Mutating a minibinder against a bacterial thioredoxin-like fold protein

The target, a bacterial thioredoxin-like fold domain-containing protein, presents a surface where exposed aromatic rings lie among charged side chains, many of them arginines. A binder has to cover the rings without burying charges or backbone groups that lack a partner. All structures and binding effects described here come from computation, and none is a laboratory measurement.

Target: MQFIVYTRRGDSHGATIAGLIRALLSSRMVAGHVQLIDDPDLLRMNYISNVPTVMLDGSYISSGYVPTRSELETAIDRRQQALALSRSVFENTGDSRRWRR

Starting 94-residue minibinder: SLETAELEIVKKGKLLIISFEELKSGSATVSIELITKDGSRSFILLGKMSVDEFEKLAKKIEDKFDSFFDNPSLVKDFIKKNYPSLQLFDFHFN

Predicted structure:
Amino acid sequence: MQFIVYTRRGDSHGATIAGLIRALLSSRMVAGHVQLIDDPDLLRMNYISNVPTVMLDGSYISSGYVPTRSELETAIDRRQQALALSRSVFENTGDSRRWRR
Amino acid sequence: SLETAELEIVKKGKLLIISFEELKSGSATVSIELITKDGSRSFILLGKMSVDEFEKLAKKIEDKFDSFFDNPSLVKDFIKKNYPSLQLFDFHFN
Repeated sequence: MQFIVYTRRGDSHGATIAGLIRALLSSRMVAGHVQLIDDPDLLRMNYISNVPTVMLDGSYISSGYVPTRSELETAIDRRQQALALSRSVFENTGDSRRWRR
Repeated sequence: SLETAELEIVKKGKLLIISFEELKSGSATVSIELITKDGSRSFILLGKMSVDEFEKLAKKIEDKFDSFFDNPSLVKDFIKKNYPSLQLFDFHFN
């Protein structure tokens, strides 16, 4: 699973959120990544109008506020459940190859 | 407009997902996920890459499907050897 934390340069909230996410992933033994983005041009290009903004696998967790530990844990649990369901489905299907662009 | 792409391969209880997201700066995020019933391993890359270069990378990973599932740490070695300008962020070793 992939997290993106949008922040401003010089704002410690982004690093704090990223640290909490990494700790949660480690303590739950969940494979994942946290990308911290503080480039104003990247924020504008990705239509981020408020910071901090936290995303997981393309879905918002929070926009314009620091998410709670509980909100992050819920997002991780829901994503794990979706991935587990997807894994179960592919184990019951034949071989496949699909591009999406 | 900004490009995205994804390759999904299911083979004998193994799921490979390789995704690309282009940023306006010309940088891209690439995700490589190796998923089995027993768990998963993922690698995230950041750096300059076009969607056409991503397609070539994805095909090379597909060609090494069996070896990468047998030893996922080889993905890191492959990227560092063949794409040394890409940064690996918060990758997980198991």

At the start, the binder's first strand pairs with the target's C-terminal strand through backbone hydrogen bonds to S96, R98 and R100, and the binder's first helix lies against target R97, W99 and R101. Every mutation is in the binder, and each variant is compared with its parent, the best design so far.

The first variant combines F89->R and D90->F in the fifth strand, where neither original residue has steady contact with the target. The pair is predicted to be tolerated, with no gain, so the parent stays. The variant's pose is too uncertain to assign new contacts.

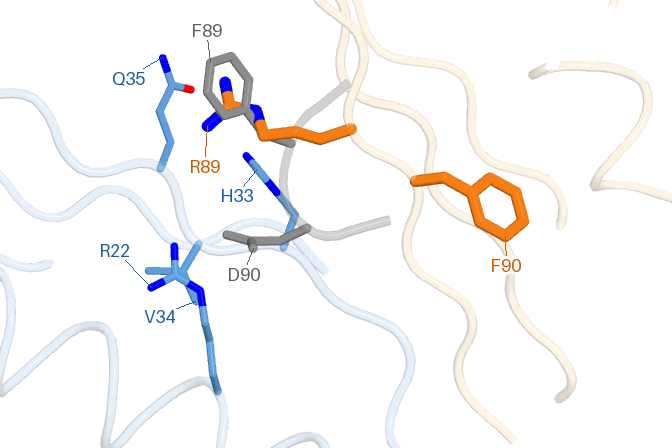
F89->R and D90->F laid onto the parent's pose near target R22, H33, V34 and Q35, with old side chains gray, new ones orange and target residues blue. These views use one predicted model apiece and draw its polar contacts as dashes; the text counts only contacts that most of the models share.

L15->Q is paired with D90->R. L15, in the second strand, packs against target F90, while binder D90 makes no lasting contact. Predicted binding is essentially unchanged, and the parent is kept. Q15 still lies against target F90 and adds packing and a hydrogen bond with target S86, perhaps offsetting its weaker hydrophobic character. Binder R90 finds no steady partner.

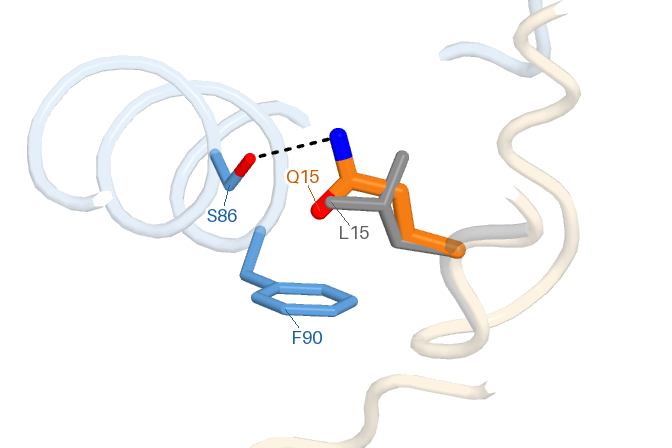
L15->Q with target S86 and F90, the old binder laid onto the new pose.

K14->F and D52->A replace a second-strand lysine that grazes target F90 and a first-helix aspartate that grazes target R101. This variant is expected to be a weaker binder and is dropped. It has no reliable pose. Removing an acid near an arginine could be costly, but the two mutations cannot be separated.

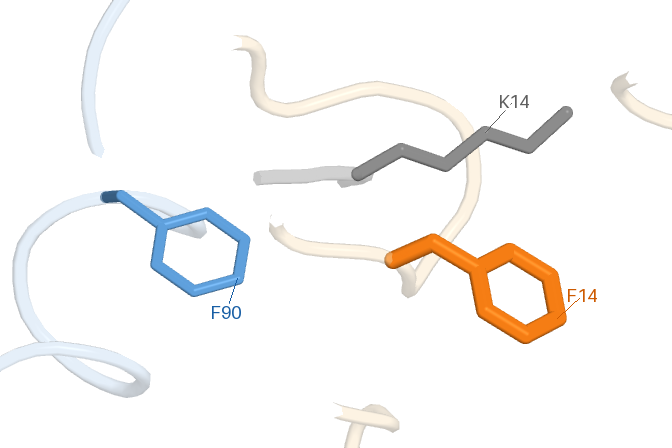
K14->F beside target F90, laid onto the parent's pose.

K14->L and L15->K swap neighbors facing target F90, which the lysine brushes and the leucine packs against. The swap is predicted to be tolerated and does not displace the parent. With the pose unresolved, it is unclear whether either new side chain covers the ring.

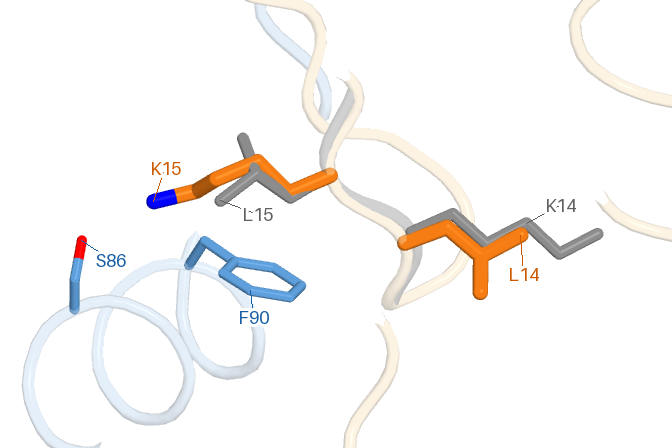
K14->L and L15->K near target S86 and F90, laid onto the parent's pose.

E62->I changes a first-helix glutamate that packs against target R97 and forms a salt bridge with it. The mutation is predicted to be damaging and is rejected. No dependable pose emerges, but isoleucine cannot pair with a positive charge, so losing the salt bridge is a likely cause.

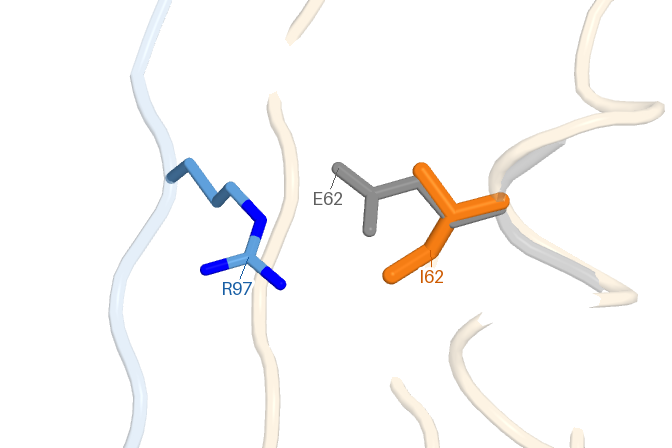
E62->I beside target R97, laid onto the parent's pose.

K14->R comes with E55->M. K14 has only a glancing contact with target F90, and E55, in the first helix, rests on target W99. The prediction is neutral, leaving the parent in place. The pose is uncertain, though methionine could plausibly cover tryptophan much as the carbon chain of glutamate does.

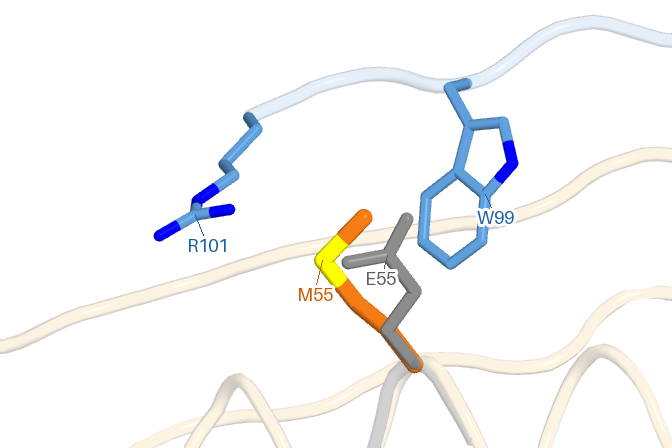
E55->M near target W99 and R101, laid onto the parent's pose.

A5->P, E55->K and E62->K arrive together. A5, in the first strand, skims target W99, R100 and R101; E55 lies on target W99 and E62 pairs with target R97. The combination is predicted to destabilize the complex and is discarded. No trustworthy pose shows why. Proline can disturb a strand, and the lysines bring positive charge toward target arginines, so any of the three may contribute.

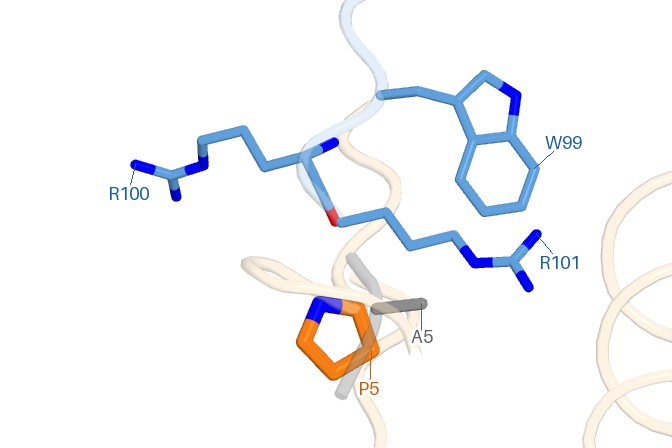
A5->P near target W99, R100 and R101, laid onto the parent's pose.

I44->T alters a fourth-strand residue with no steady target contact. The variant is expected to bind about as well as the parent, which is retained. The pose shifts, and T44 hydrogen-bonds to the backbone of target G58 while packing on G58 and Y60. Binder L15, S31 and F91 reach target L85, S59 and M55, respectively, yet these additions bring no clear benefit.

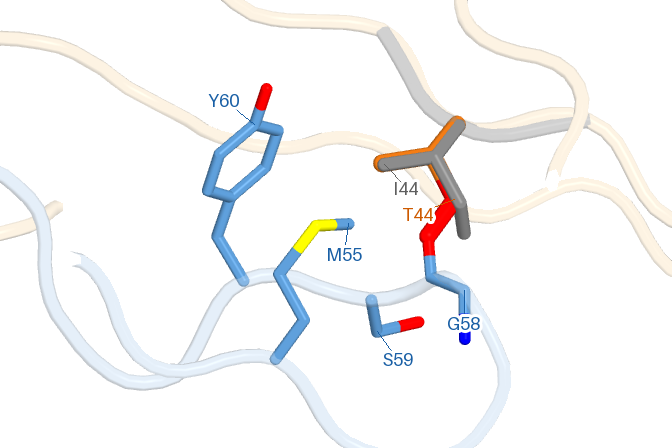
I44->T with target M55, G58, S59 and Y60, the old binder laid onto the new pose.

I44->G removes the same isoleucine's side chain altogether. This is predicted to be highly advantageous, and the variant becomes the parent. The pose shifts, with G44 forming a backbone-to-backbone hydrogen bond to target G58. Binder E8 gains a salt bridge with target R100, and binder L15 and S31 again reach target L85 and S59. Since threonine also gives those last contacts, the likely difference is that glycine lets the two backbones approach closely enough to pair.

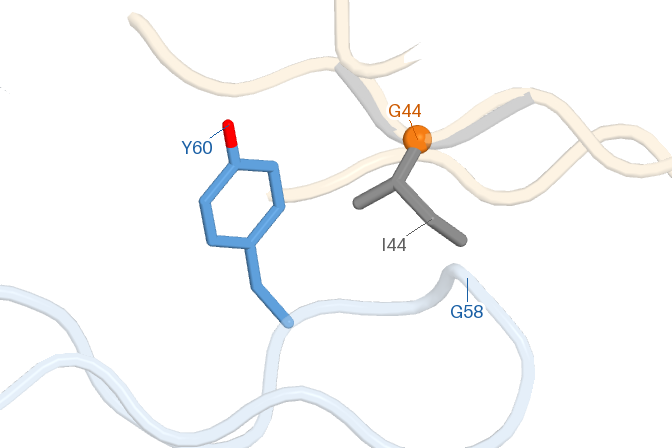
I44->G with target G58 and Y60, the old binder laid onto the new pose.

L45->M changes the adjacent leucine, which only brushes target Y60. A far weaker binder is expected, so leucine stays. M45 makes similarly little contact, but the backbone bond from binder G44 to target G58 disappears, as does the packing of binder F89 on target Y6. The leucine may matter indirectly, by holding its strand in position.

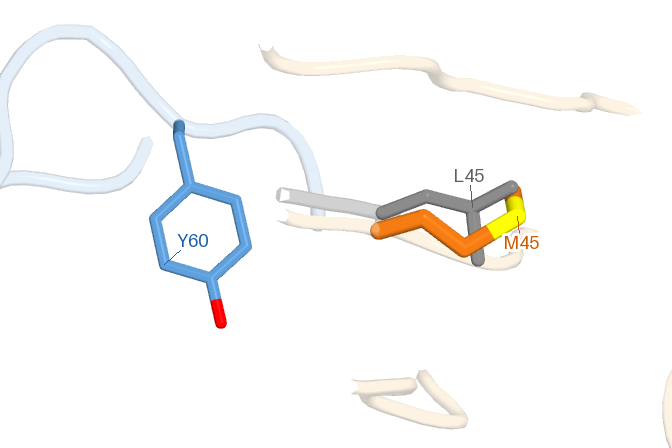
L45->M beside target Y60.

The next variant carries I9->V, T29->S and I35->K. First-strand I9 grazes target S96 and R97. In the third strand, T29 grazes target Y60, and I35 packs on target S86 and F90. Together the mutations are predicted to stabilize the complex, and all three are carried forward. V9 remains peripheral, while S29 packs on target Y60 and hydrogen-bonds to its backbone. K35 keeps the old packing and adds a hydrogen bond to target S86, despite the like charge of target R79 nearby. Binder L15 moves from target L85 to F90, and binder L23 meets target I61. The new hydrogen bonds may help, but no single mutation can be credited.

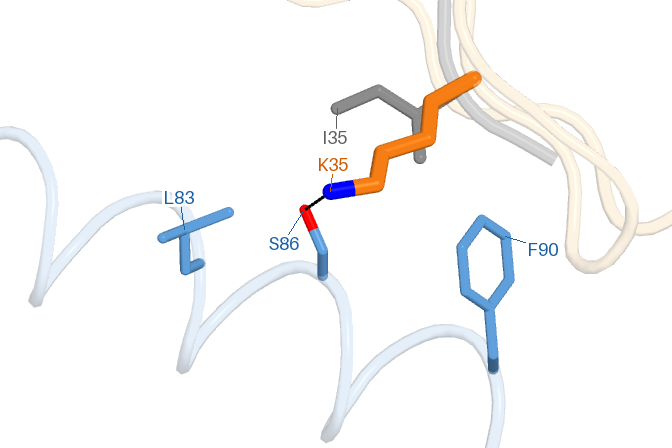
I35->K with target L83, S86 and F90.

F54->Y adds a hydroxyl to a first-helix ring that packs on target W99. It is predicted to be tolerated without improving on the parent, and is not adopted. Y54 keeps the packing, suggesting that either ring serves. Elsewhere binder Q87 loses target Y60, and binder L15 slides back to target L85, at no evident cost.

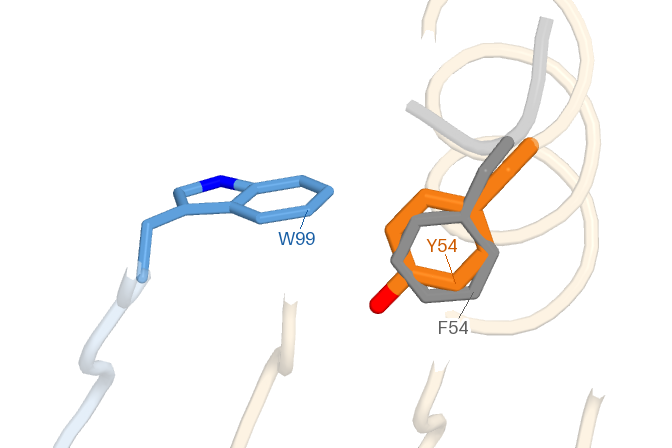
F54->Y against target W99.

E21->A and L46->E affect a second-strand glutamate salt-bridged to target R78 and a fourth-strand leucine packed on target Y60. The pair is predicted to be severely damaging and is set aside. A21 scarcely reaches target R78, and E46 lies against target Y60 and S63. Binder L23 and K24 also lose their contacts with target I61 and E71. The broken R78 salt bridge, the charge placed against an aromatic ring, or both could be responsible.

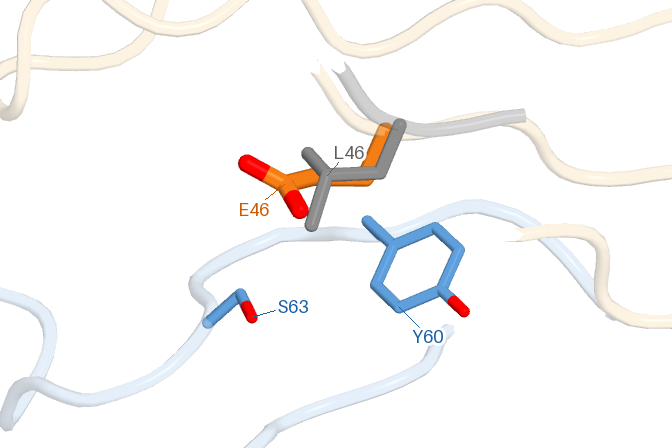
L46->E with target Y60 and S63.

G44->W puts the largest side chain where glycine pairs with the backbone of target G58. This is predicted to destabilize the complex greatly, and glycine is retained. W44 packs on target G58 and hydrogen-bonds to its backbone, but the backbone-to-backbone pairing is gone. So are binder S29's bond to target Y60 and binder L23's packing on target I61. Bulk probably holds the chains apart here, consistent with glycine also outperforming isoleucine and threonine.

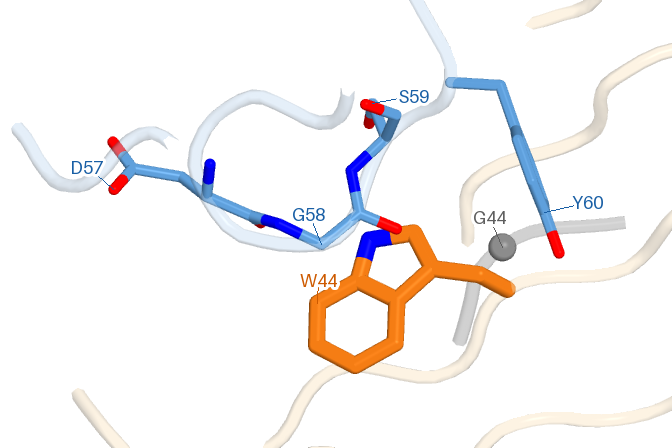
G44->W with target D57, G58, S59 and Y60.

E3->R reverses a charge in the N-terminal loop, where the glutamate has no steady target partner. Little change in binding is predicted, and the parent stands. R3 finds no partner either. Binder V51 and D52 lose contact with target R101, and binder K24 loses its salt bridge to target E71, suggesting that these contacts are not essential.

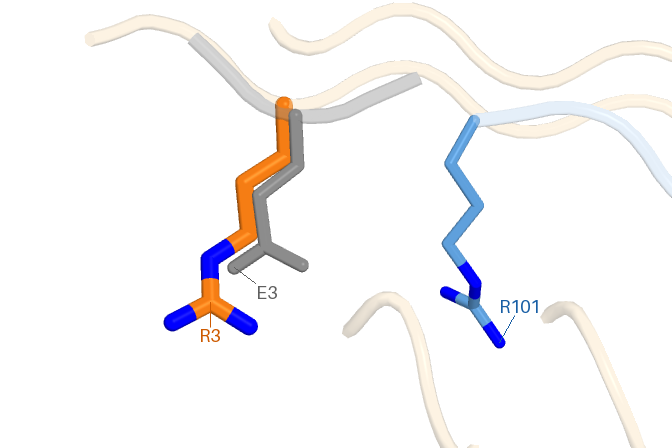
E3->R near target R101.

K11->Y replaces a first-strand lysine that packs against target D95. The variant is expected to be neither stronger nor weaker, so it is not kept. Y11 makes only slight contact with D95; binder K37 gains packing on target F90, while binder Q87 leaves target Y60. The lysine's contact seems to contribute little.

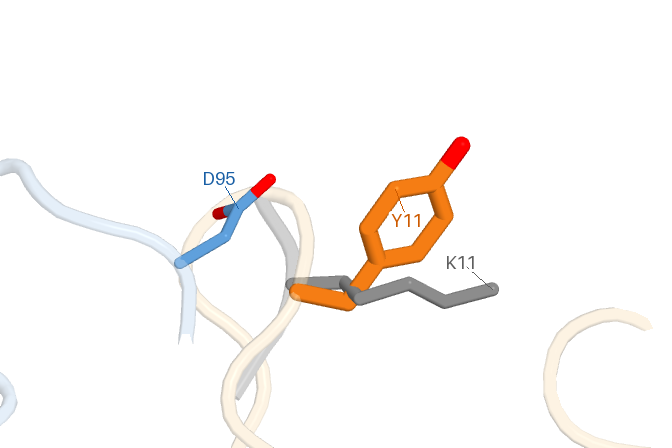
K11->Y beside target D95.

E8->V is combined with K12->D. E8, in the first strand, packs on target L85, pairs with the backbone of target R98 and forms a salt bridge with target R100. K12, in the following loop, makes a backbone hydrogen bond to target D95. The result is expected to be a stronger binder and becomes the parent. V8 keeps the packing and backbone pairing, and D12 keeps its hydrogen bond despite now sharing D95's charge. Binder Q87 gains a hydrogen bond to target S49, while the R100 salt bridges from binder positions 6 and 8 both vanish. Valine favors strands and suits a leucine neighbor, which may outweigh these losses, but its effect is not isolated.

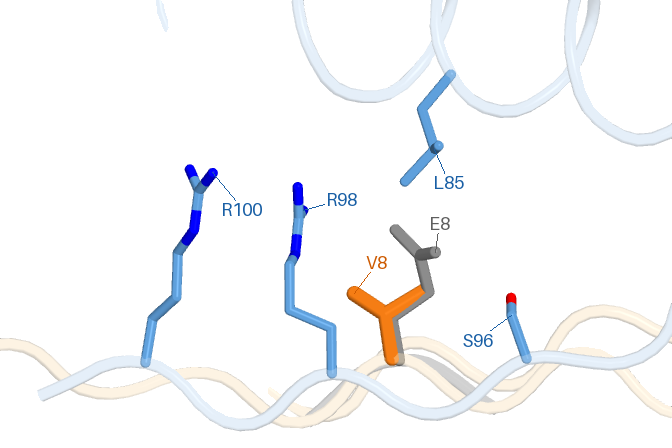
E8->V with target L85, S96, R98 and R100.

This last variant is the best overall, carrying E8->V, I9->V, K12->D, T29->S, I35->K and I44->G. It is expected to be a far stronger binder than the starting design, and its interface is modelled with confidence.

Final design: SLETAELVVVKDGKLLIISFEELKSGSASVSIELKTKDGSRSFGLLGKMSVDEFEKLAKKIEDKFDSFFDNPSLVKDFIKKNYPSLQLFDFHFN

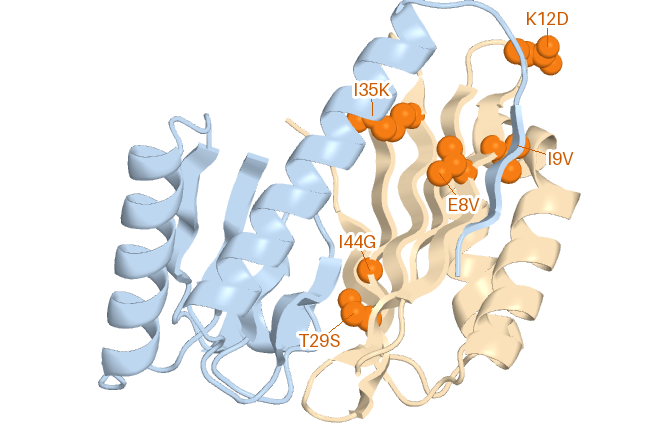
The final complex, with the target pale blue, the binder pale orange and side chains that differ from the start as orange spheres.

The predictions favor a binder that pairs with this target's backbone in two places. Binder positions 6, 8 and 10 run along target R100, R98 and S96, and position 44 meets target G58. Glycine at 44 is the clearest preference, with leucine beside it at 45.

Around these pairings, the favored design covers the target's hydrophobic groups. Binder L7, F54 and E55 lie on target W99, with tyrosine also acceptable at 54. Binder V8 meets target L85, and binder L15 and K35 cover target F90. Target Y60 is enclosed by binder S29, L46 and F89, the small serine also bonding to its backbone.

Acids face several target arginines. Binder E62 with target R97 has the most direct support, while binder E21 with target R78 is tested only alongside another mutation. Salt bridges to target R100 and R101 appear dispensable, and binder positions 3 and 11 tolerate the substitutions tried. The predictions argue against a side chain at 44, methionine at 45, losing the acid at 62, and removing the acid at 21 while adding one at 46.